Mutations in a nanobody against a bacterial Rv2179c-like exoribonuclease domain protein

The target is a bacterial 3'-5' exoribonuclease Rv2179c-like domain-containing protein, or possibly one domain of it: MKNIMLDIETLGSSSNAAIISIGAVYFDKQGLGREFYRNIDFDSSLLAGGTVCGETLKWWFQQNEYARSSLLTNQKPLRDVLIEFREFCAPDAKVWGNGVGFDNTILASAYKRLYMNTPWAFYNDRCYRTIKNLFSDIELERLGIHHNALDDAKSQANHLIAIANQYGVEL

The starting binder is a nanobody (VHH) of 117 residues: QVQLQESGGGLVQAGGSLRLSCAASGSISIINEMGWYRQAPGKQRELVAVIDLGLATYADSVKGRFTISRDNAKNTVYLQMDSLRPEDTAVYYCNAVRYKYFEKEYWGQGTQVTVSS

Here is the predicted structure of the unmutated complex.
């Protein structure tokens, strides 16, 4: 059984928001596995019908320079990144979002707008945020740059592993 | 900018059922998660059930007895409470969450549920 922790960064908060970064990491109760990290060319995400929200832009301007600058390195077109993520995602993978109605929804919307199938089955959608809230006595320890998609995905995966090991939550 | 209106609380005998409703209005397109929390006298507010993208999750104390559902067309979340027990007596609060980037929680005013022995 294979688990992926997914974290995305966007230019808006709606279900069709423009995606600008995808971070993901495989994990199980024993630890972290393969990683995926891609920054996305902003124009390619917008041309694919992704939306921008002024409040989200304002929020990005309020973040520290390292968080913003990490988005600008090694950008690739959205379609190429979605193809690479499809190859990364095992067909039976459980995909965990924070929450699922944000990460999983927005990523699935991007696939749909480009006439591509999502690489995971809808019944494998999982919500890390809900589990975190059920077991609030175990706290998240952040790694690396907060609001970097991969660093956040890894921090969330380690947190969920700790919860699963202590409380027997099935992954 | 998001308002939550709860309904359906009241007095019920042990073993009975109630259905709570919570209608969301205002800037609802940014809401990802909706759910129910409860607070008994002298206790901390605790999660009862949440639903996000059709994925429902329950506190252990209510699994198999409570069912959460969401009508996206009406922007309403429901809590069907069956096999009620006196320990389910609490004020039940509707909750809605906007995730990223200005993460925010919205709360209803609460509705009293009282389960008599």

The site includes the target's strand residues D7 to T10, a helical stretch carrying E55, T56, W59 and W60, a patch around V100 to F102, and a surface running from R126 to L134. The binder meets it mainly through its CDR2 and CDR3 loops. Numbering is sequential along each chain and follows no antibody scheme.

Nothing here is measured: all structures and effects on binding are a model's predictions. Each mutant is built on and compared with the reference, meaning the best design so far.

Mutant 1 changes Y to H at position 99 and K to R at position 100, both in CDR3. Binder Y99 lies against target F102 and R129. Binder K100 forms salt bridges with target D7 and E9, hydrogen-bonds to the I8 backbone and touches F102. The computed result is much weaker binding, and the starting design remains the reference. The mutant cannot be placed reliably on the target. Arginine keeps the charge, so its broader tip may fit poorly, but the smaller ring at 99 could equally be responsible.

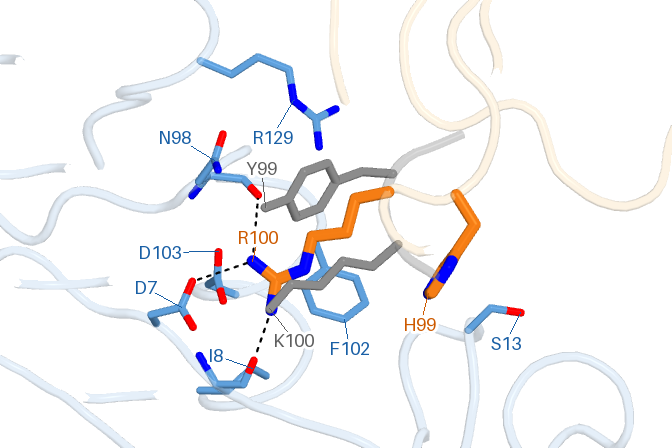
Y to H at 99 and K to R at 100, with old side chains gray, new ones orange and target residues, including D7, I8, F102 and R129, blue. Dashes in these pictures mark polar contacts in a single prediction; the text follows the consensus of the predictions, so the two can differ.

Mutant 2 changes only K to Y at position 100, replacing the lysine that pairs with target D7 and E9. With this mutation, the binder is predicted to grip the target far worse, and it is dropped. No dependable bound arrangement emerges. A bulky, neutral ring probably cannot stand in for a positive charge between two acidic side chains.

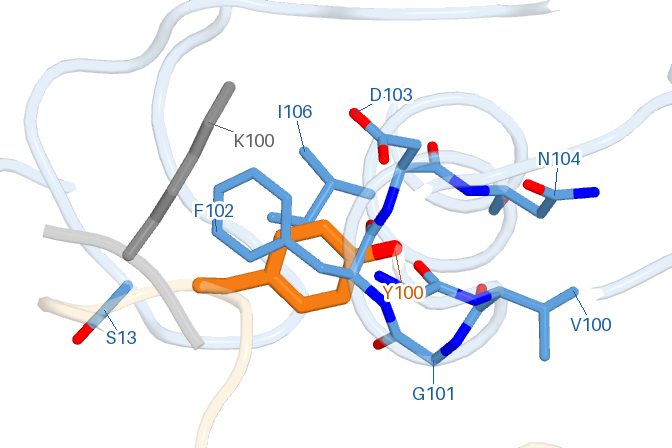
K to Y at 100, overlaid on the reference pose, near target S13, G101, F102 and D103.

Mutant 3 changes T to K at position 57 in CDR2 and F to W at position 102 in CDR3. Binder T57 rests on target T130 and L134, and binder F102 on target E55 and W59. In our computational screen, the pair is predicted to weaken binding greatly, so neither is kept. The model finds no convincing placement. Lysine may be unwelcome on a surface that includes target R126 and R129, or tryptophan may be too large; the two effects cannot be separated.

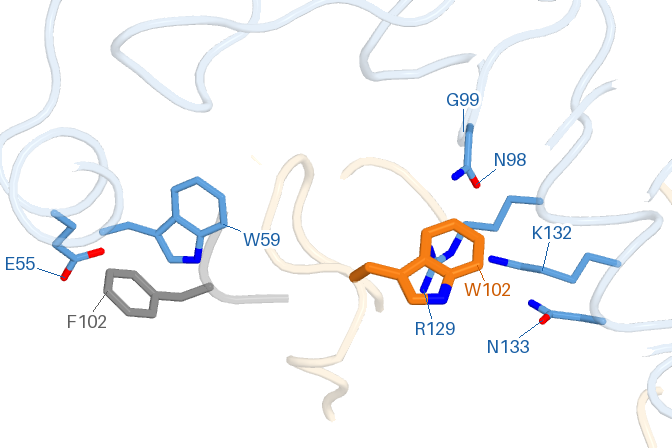
F to W at 102, overlaid on the reference pose, with target residues including E55, W59 and R129.

Mutant 4 changes K to Y at position 100 and Y to F at position 101. Next to the lysine and its salt bridges, binder Y101 hydrogen-bonds to target E9 and the T10 backbone, and nestles among T10, T56, W59 and W60. Computed binding is much weaker, and the reference stands. The new contacts are too uncertain to describe. Because the mutation at 100 is very damaging alone, this says little about removing the hydroxyl at 101.

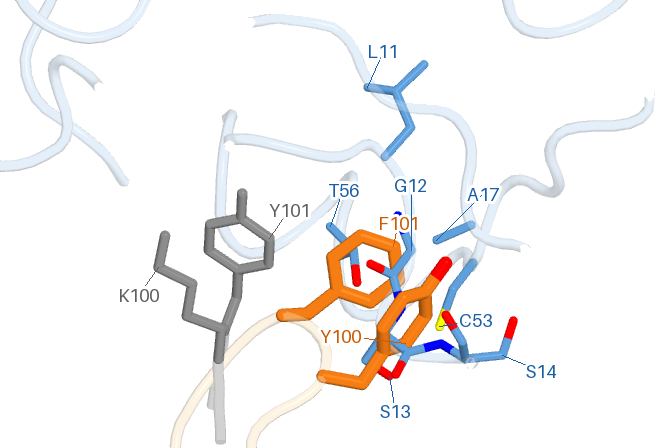
K to Y at 100 and Y to F at 101, overlaid on the reference pose, near target L11 to S14 and T56.

Mutant 5 changes I to S at position 30 and F to H at position 102. Binder I30, in CDR1, has no lasting contact with the target, while binder F102 leans on target E55 and W59. With both mutations, the binder is predicted to grip better, and it becomes the reference. S30 also stays clear of the target. H102 keeps the old ring's contacts and adds a hydrogen bond to the target E55 backbone, and binder Y101 gains one to target T10. A compact ring that can also hydrogen-bond is a plausible explanation, though neither mutation is tested alone.

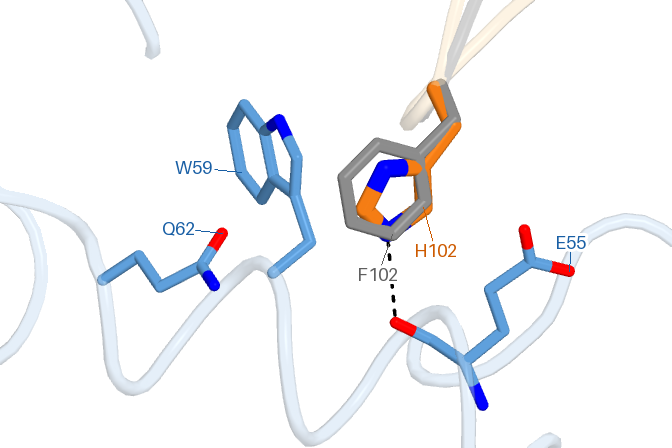
F to H at 102, with target E55, W59 and Q62.

Mutant 6 changes I to T at position 28, a CDR1 residue with no persistent target contact. The screen predicts essentially unchanged binding, and the mutation is not carried forward. Threonine finds no partner either, which suggests this side chain matters little to the interface.

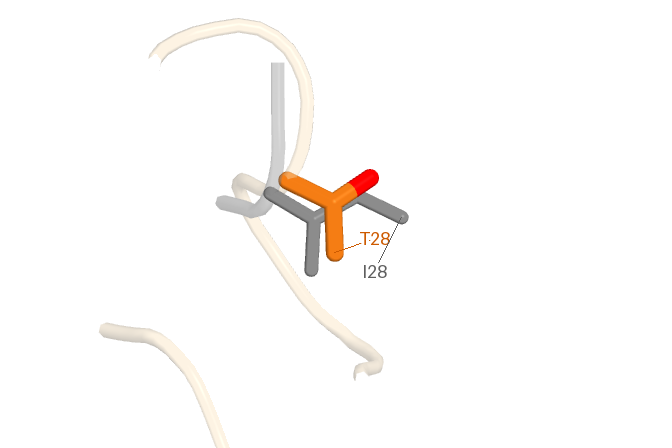
I to T at 28, with no target residue near enough to draw.

Mutant 7 changes D to L at position 52 in CDR2. The aspartate sits against target V100 and hydrogen-bonds to the G101 backbone. The calculation gives weaker binding, so D52 stays. The mutant has no well-defined position on the target. Leucine's side chain cannot hydrogen-bond, and the likely lesson is that this stretch of target backbone needs a polar partner despite the hydrophobic valine.

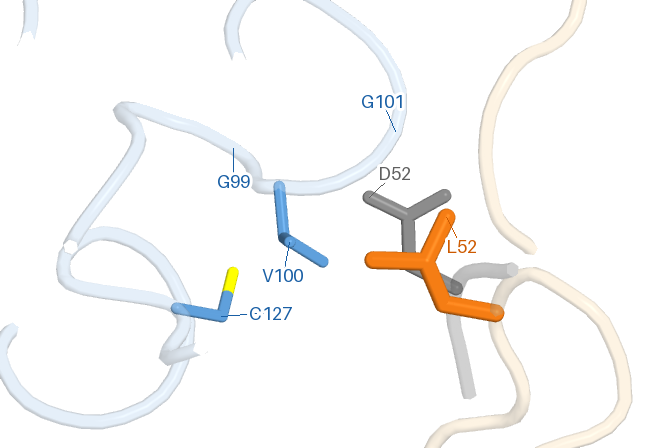
D to L at 52, with target G99, V100, G101 and C127.

Mutant 8 changes L to F at position 53, where the CDR2 leucine contacts target V100. With phenylalanine, the binder is expected to grip about the same, and the reference is unchanged. The ring lies against target T105 instead, and binder D52 gains a hydrogen bond to the target V100 backbone. The gains and the lost contact may roughly cancel.

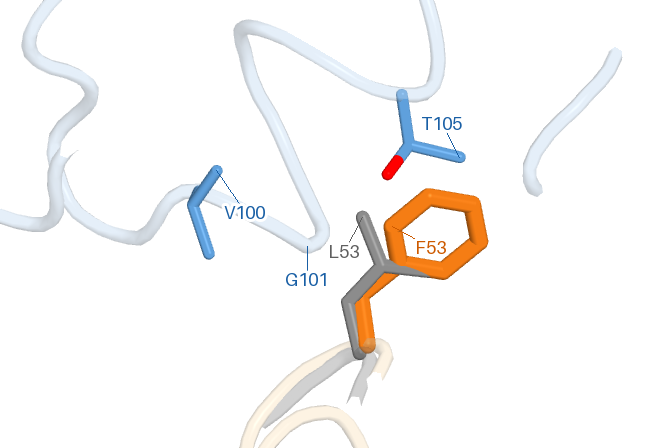
L to F at 53, with target V100, G101 and T105.

Mutant 9 changes T to S at position 57, which in the current reference touches target T130. In the screen, this is predicted to leave binding about where it was, and T57 is retained. Serine makes the same contact, so threonine's extra methyl group appears to contribute little.

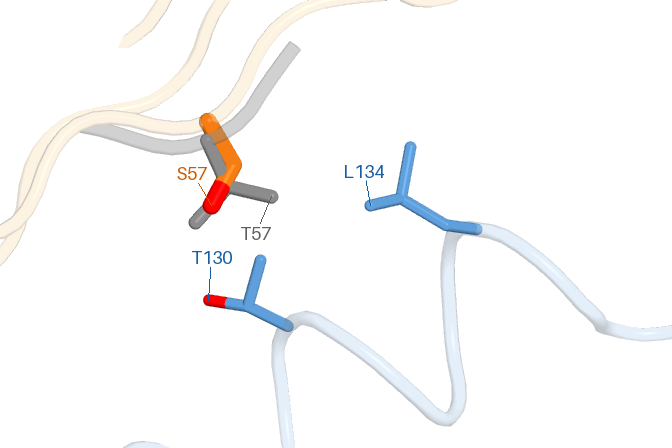
T to S at 57, with target T130 and L134.

Mutant 10 changes L to A at position 53, shortening the side chain that meets target V100. Computed binding is tighter, and this mutant becomes the reference. Alanine only grazes target G101 and T105, so new contacts do not explain the gain. Since leucine and phenylalanine fare alike, one possibility is that both carry a cost in crowding that a small residue avoids.

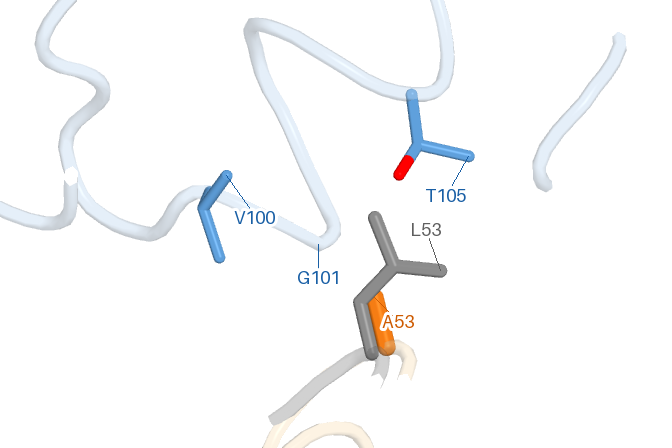
L to A at 53, with target V100, G101 and T105.

Mutant 11 changes E to A at position 33 in CDR1. The glutamate makes only glancing contact with target R129, T130 and N133. With alanine there, the binder is predicted to grip better, and this becomes the new reference. A33 has no regular target contact, but binder L47, in the framework, now reaches target N133, and binder D52 gains a hydrogen bond to the target V100 backbone. Removing a charge that sits at the interface without a salt bridge may let the surrounding residues settle closer.

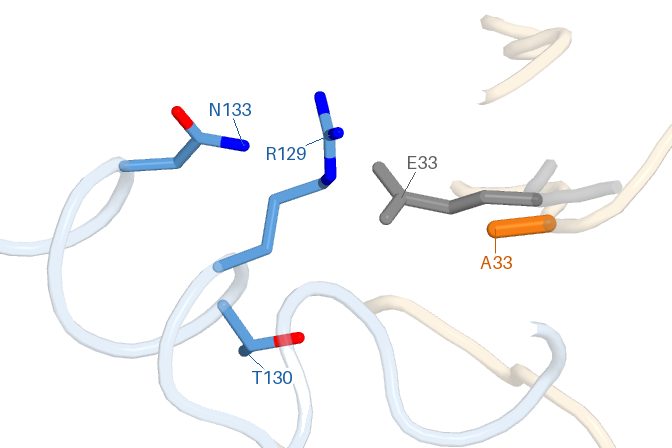
E to A at 33, with target R129, T130 and N133.

Mutant 12 changes L to I at position 55 and K to G at position 100. Binder L55, in CDR2, lies against target V100 and R126, and K100 still engages target D7, I8, E9 and F102. The screen predicts a large loss of binding, and both mutations are discarded. I55 touches target V100 and D125, while G100 merely brushes target S13 and F102. The lysine's salt bridges are gone, as are the hydrogen bonds from binder D52 and H102 to the backbone of target V100 and E55, respectively. Given mutant 2, losing the lysine is the likelier cause, although isoleucine may contribute.

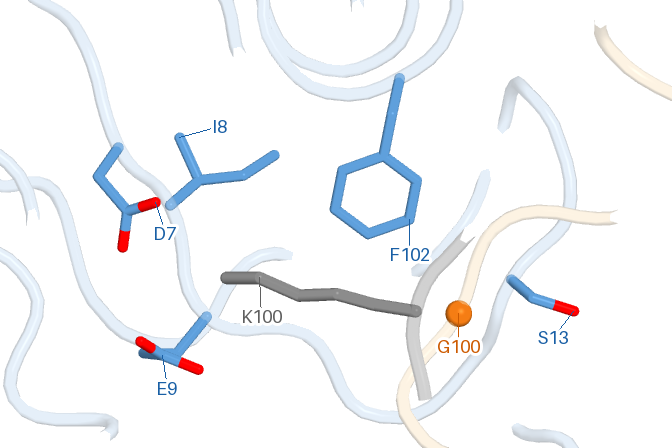
K to G at 100, with target D7, I8, E9, S13 and F102.

Mutant 13 changes A to G at position 53, where alanine lightly touches target G101 and T105. The computed outcome is much weaker binding, so A53 stays. Glycine skims target V100, G101 and T105, and binder N32 gains a hydrogen bond to the target G101 backbone. However, binder L47 loses contact with target N133, and binder V50 with target T130. Glycine may loosen or shift CDR2, which would make alanine a useful compromise between too much bulk and too much flexibility.

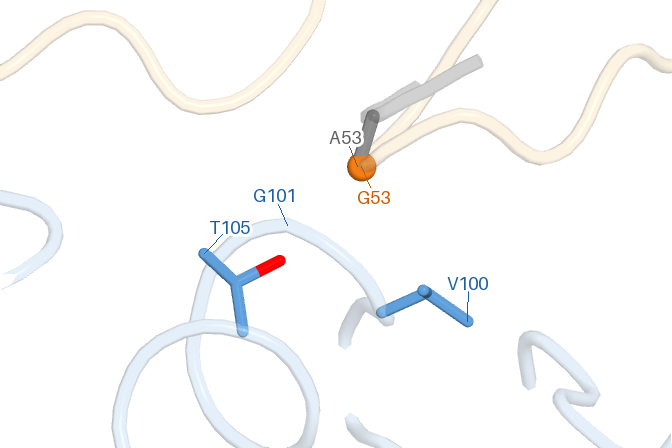
A to G at 53, with target V100, G101 and T105.

Mutant 14 changes Y to L at position 99 and K to Y at position 100. Binder Y99 covers target G99, F102 and R129, and K100 bridges target D7 and E9. With these mutations, the modelled grip is far worse, and the reference holds. No trustworthy complex is obtained. The result matches the other mutants with tyrosine at 100, so the effect of leucine at 99 remains unknown.

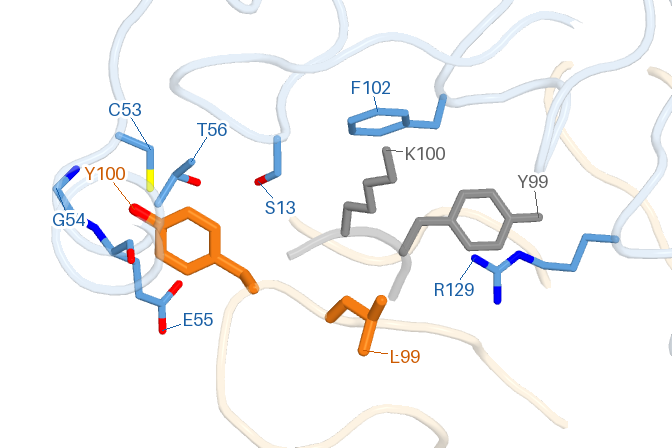
Y to L at 99 and K to Y at 100, overlaid on the reference pose, near target S13, E55, F102 and R129.

Mutant 15 changes R to K at position 98 in CDR3, where arginine forms a salt bridge with target E55. Our screen predicts about the same binding, and R98 is kept. Lysine loses the bridge and makes only faint contact with target S13. That bridge therefore seems to be worth little, perhaps because water competes well for both charges.

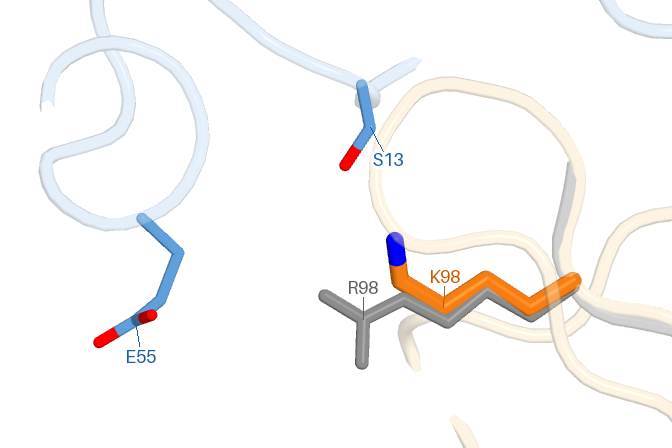
R to K at 98, with target S13 and E55.

Mutant 16 changes Y to L at position 101. The tyrosine hydrogen-bonds to target E9 and the T10 backbone and sits among T10, T56, W59 and W60, while its own backbone bonds to target W59. Binding is computed to be much weaker, and the mutation is dropped. Leucine touches the same four residues and keeps the bond to W59, but loses those to E9 and T10. Hydrophobic contact alone appears insufficient here, although the roles of the hydroxyl and the flat ring are not separated.

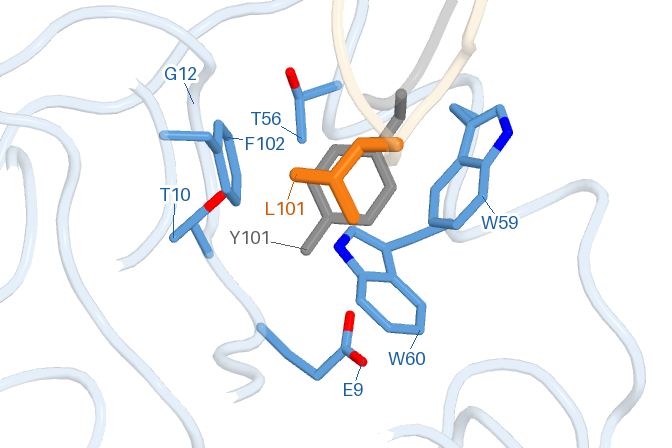
Y to L at 101, with target residues including E9, T10, T56, W59 and W60.

Mutant 17 changes D to N at position 52. In this reference, the aspartate contacts target V100 and hydrogen-bonds to the backbone of both V100 and G101. With asparagine, the binder is predicted to grip far worse, so D52 stays. N52 keeps the V100 contact and the G101 bond but loses the V100 bond. Binder A53 now meets target V100, and binder L47 parts from target N133. A carboxylate can accept hydrogen bonds from backbone amides through both oxygens, which may be why neither asparagine nor leucine replaces it.

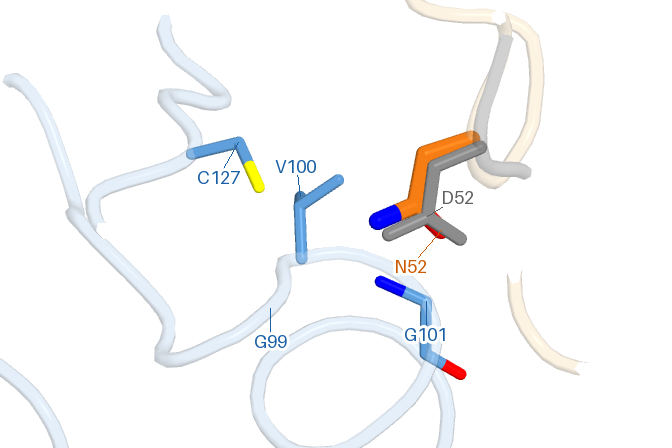
D to N at 52, with target G99, V100, G101 and C127.

The best design overall is mutant 11, which carries I to S at position 30, E to A at position 33, L to A at position 53 and F to H at position 102. It is predicted to bind far better than the starting design, and its interface is modelled with confidence.

Its sequence is: QVQLQESGGGLVQAGGSLRLSCAASGSISSINAMGWYRQAPGKQRELVAVIDAGLATYADSVKGRFTISRDNAKNTVYLQMDSLRPEDTAVYYCNAVRYKYHEKEYWGQGTQVTVSS

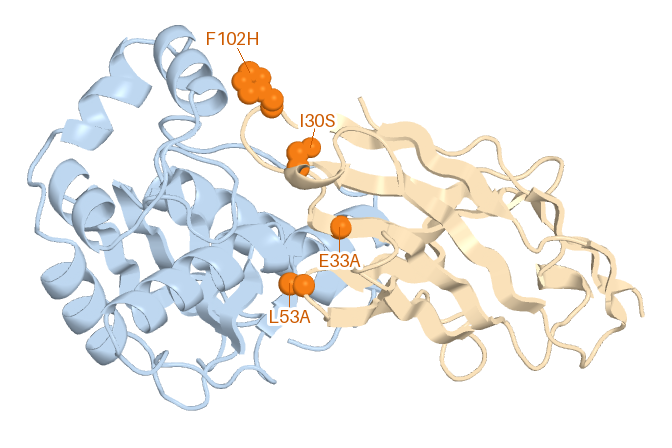
The whole final complex, with the target pale blue, the binder pale orange and the side chains that differ from the start as orange spheres.

Against this target, the predictions favor a binder anchored by lysine at 100, paired with target D7 and E9, and tyrosine at 101, which combines hydrogen bonds to target E9 and T10 with contacts to W59 and W60. In CDR2 they favor aspartate at 52, facing the target's V100 and G101 backbone, and alanine at 53. Alanine is also preferred to glutamate at 33. Histidine at 102 looks well suited to target E55 and W59, though its benefit is seen only together with serine at 30.

Binder L47, V50, L55 and Y99 supply further contacts, and binder E103 forms a salt bridge with target R129, but none is tested by itself. Threonine at 28, serine at 57 and lysine at 98 are tolerated without predicted gain. The predictions argue against replacing the lysine at 100, putting leucine at 101, giving up the carboxylate at 52, trimming 53 to glycine, or combining lysine at 57 with tryptophan at 102.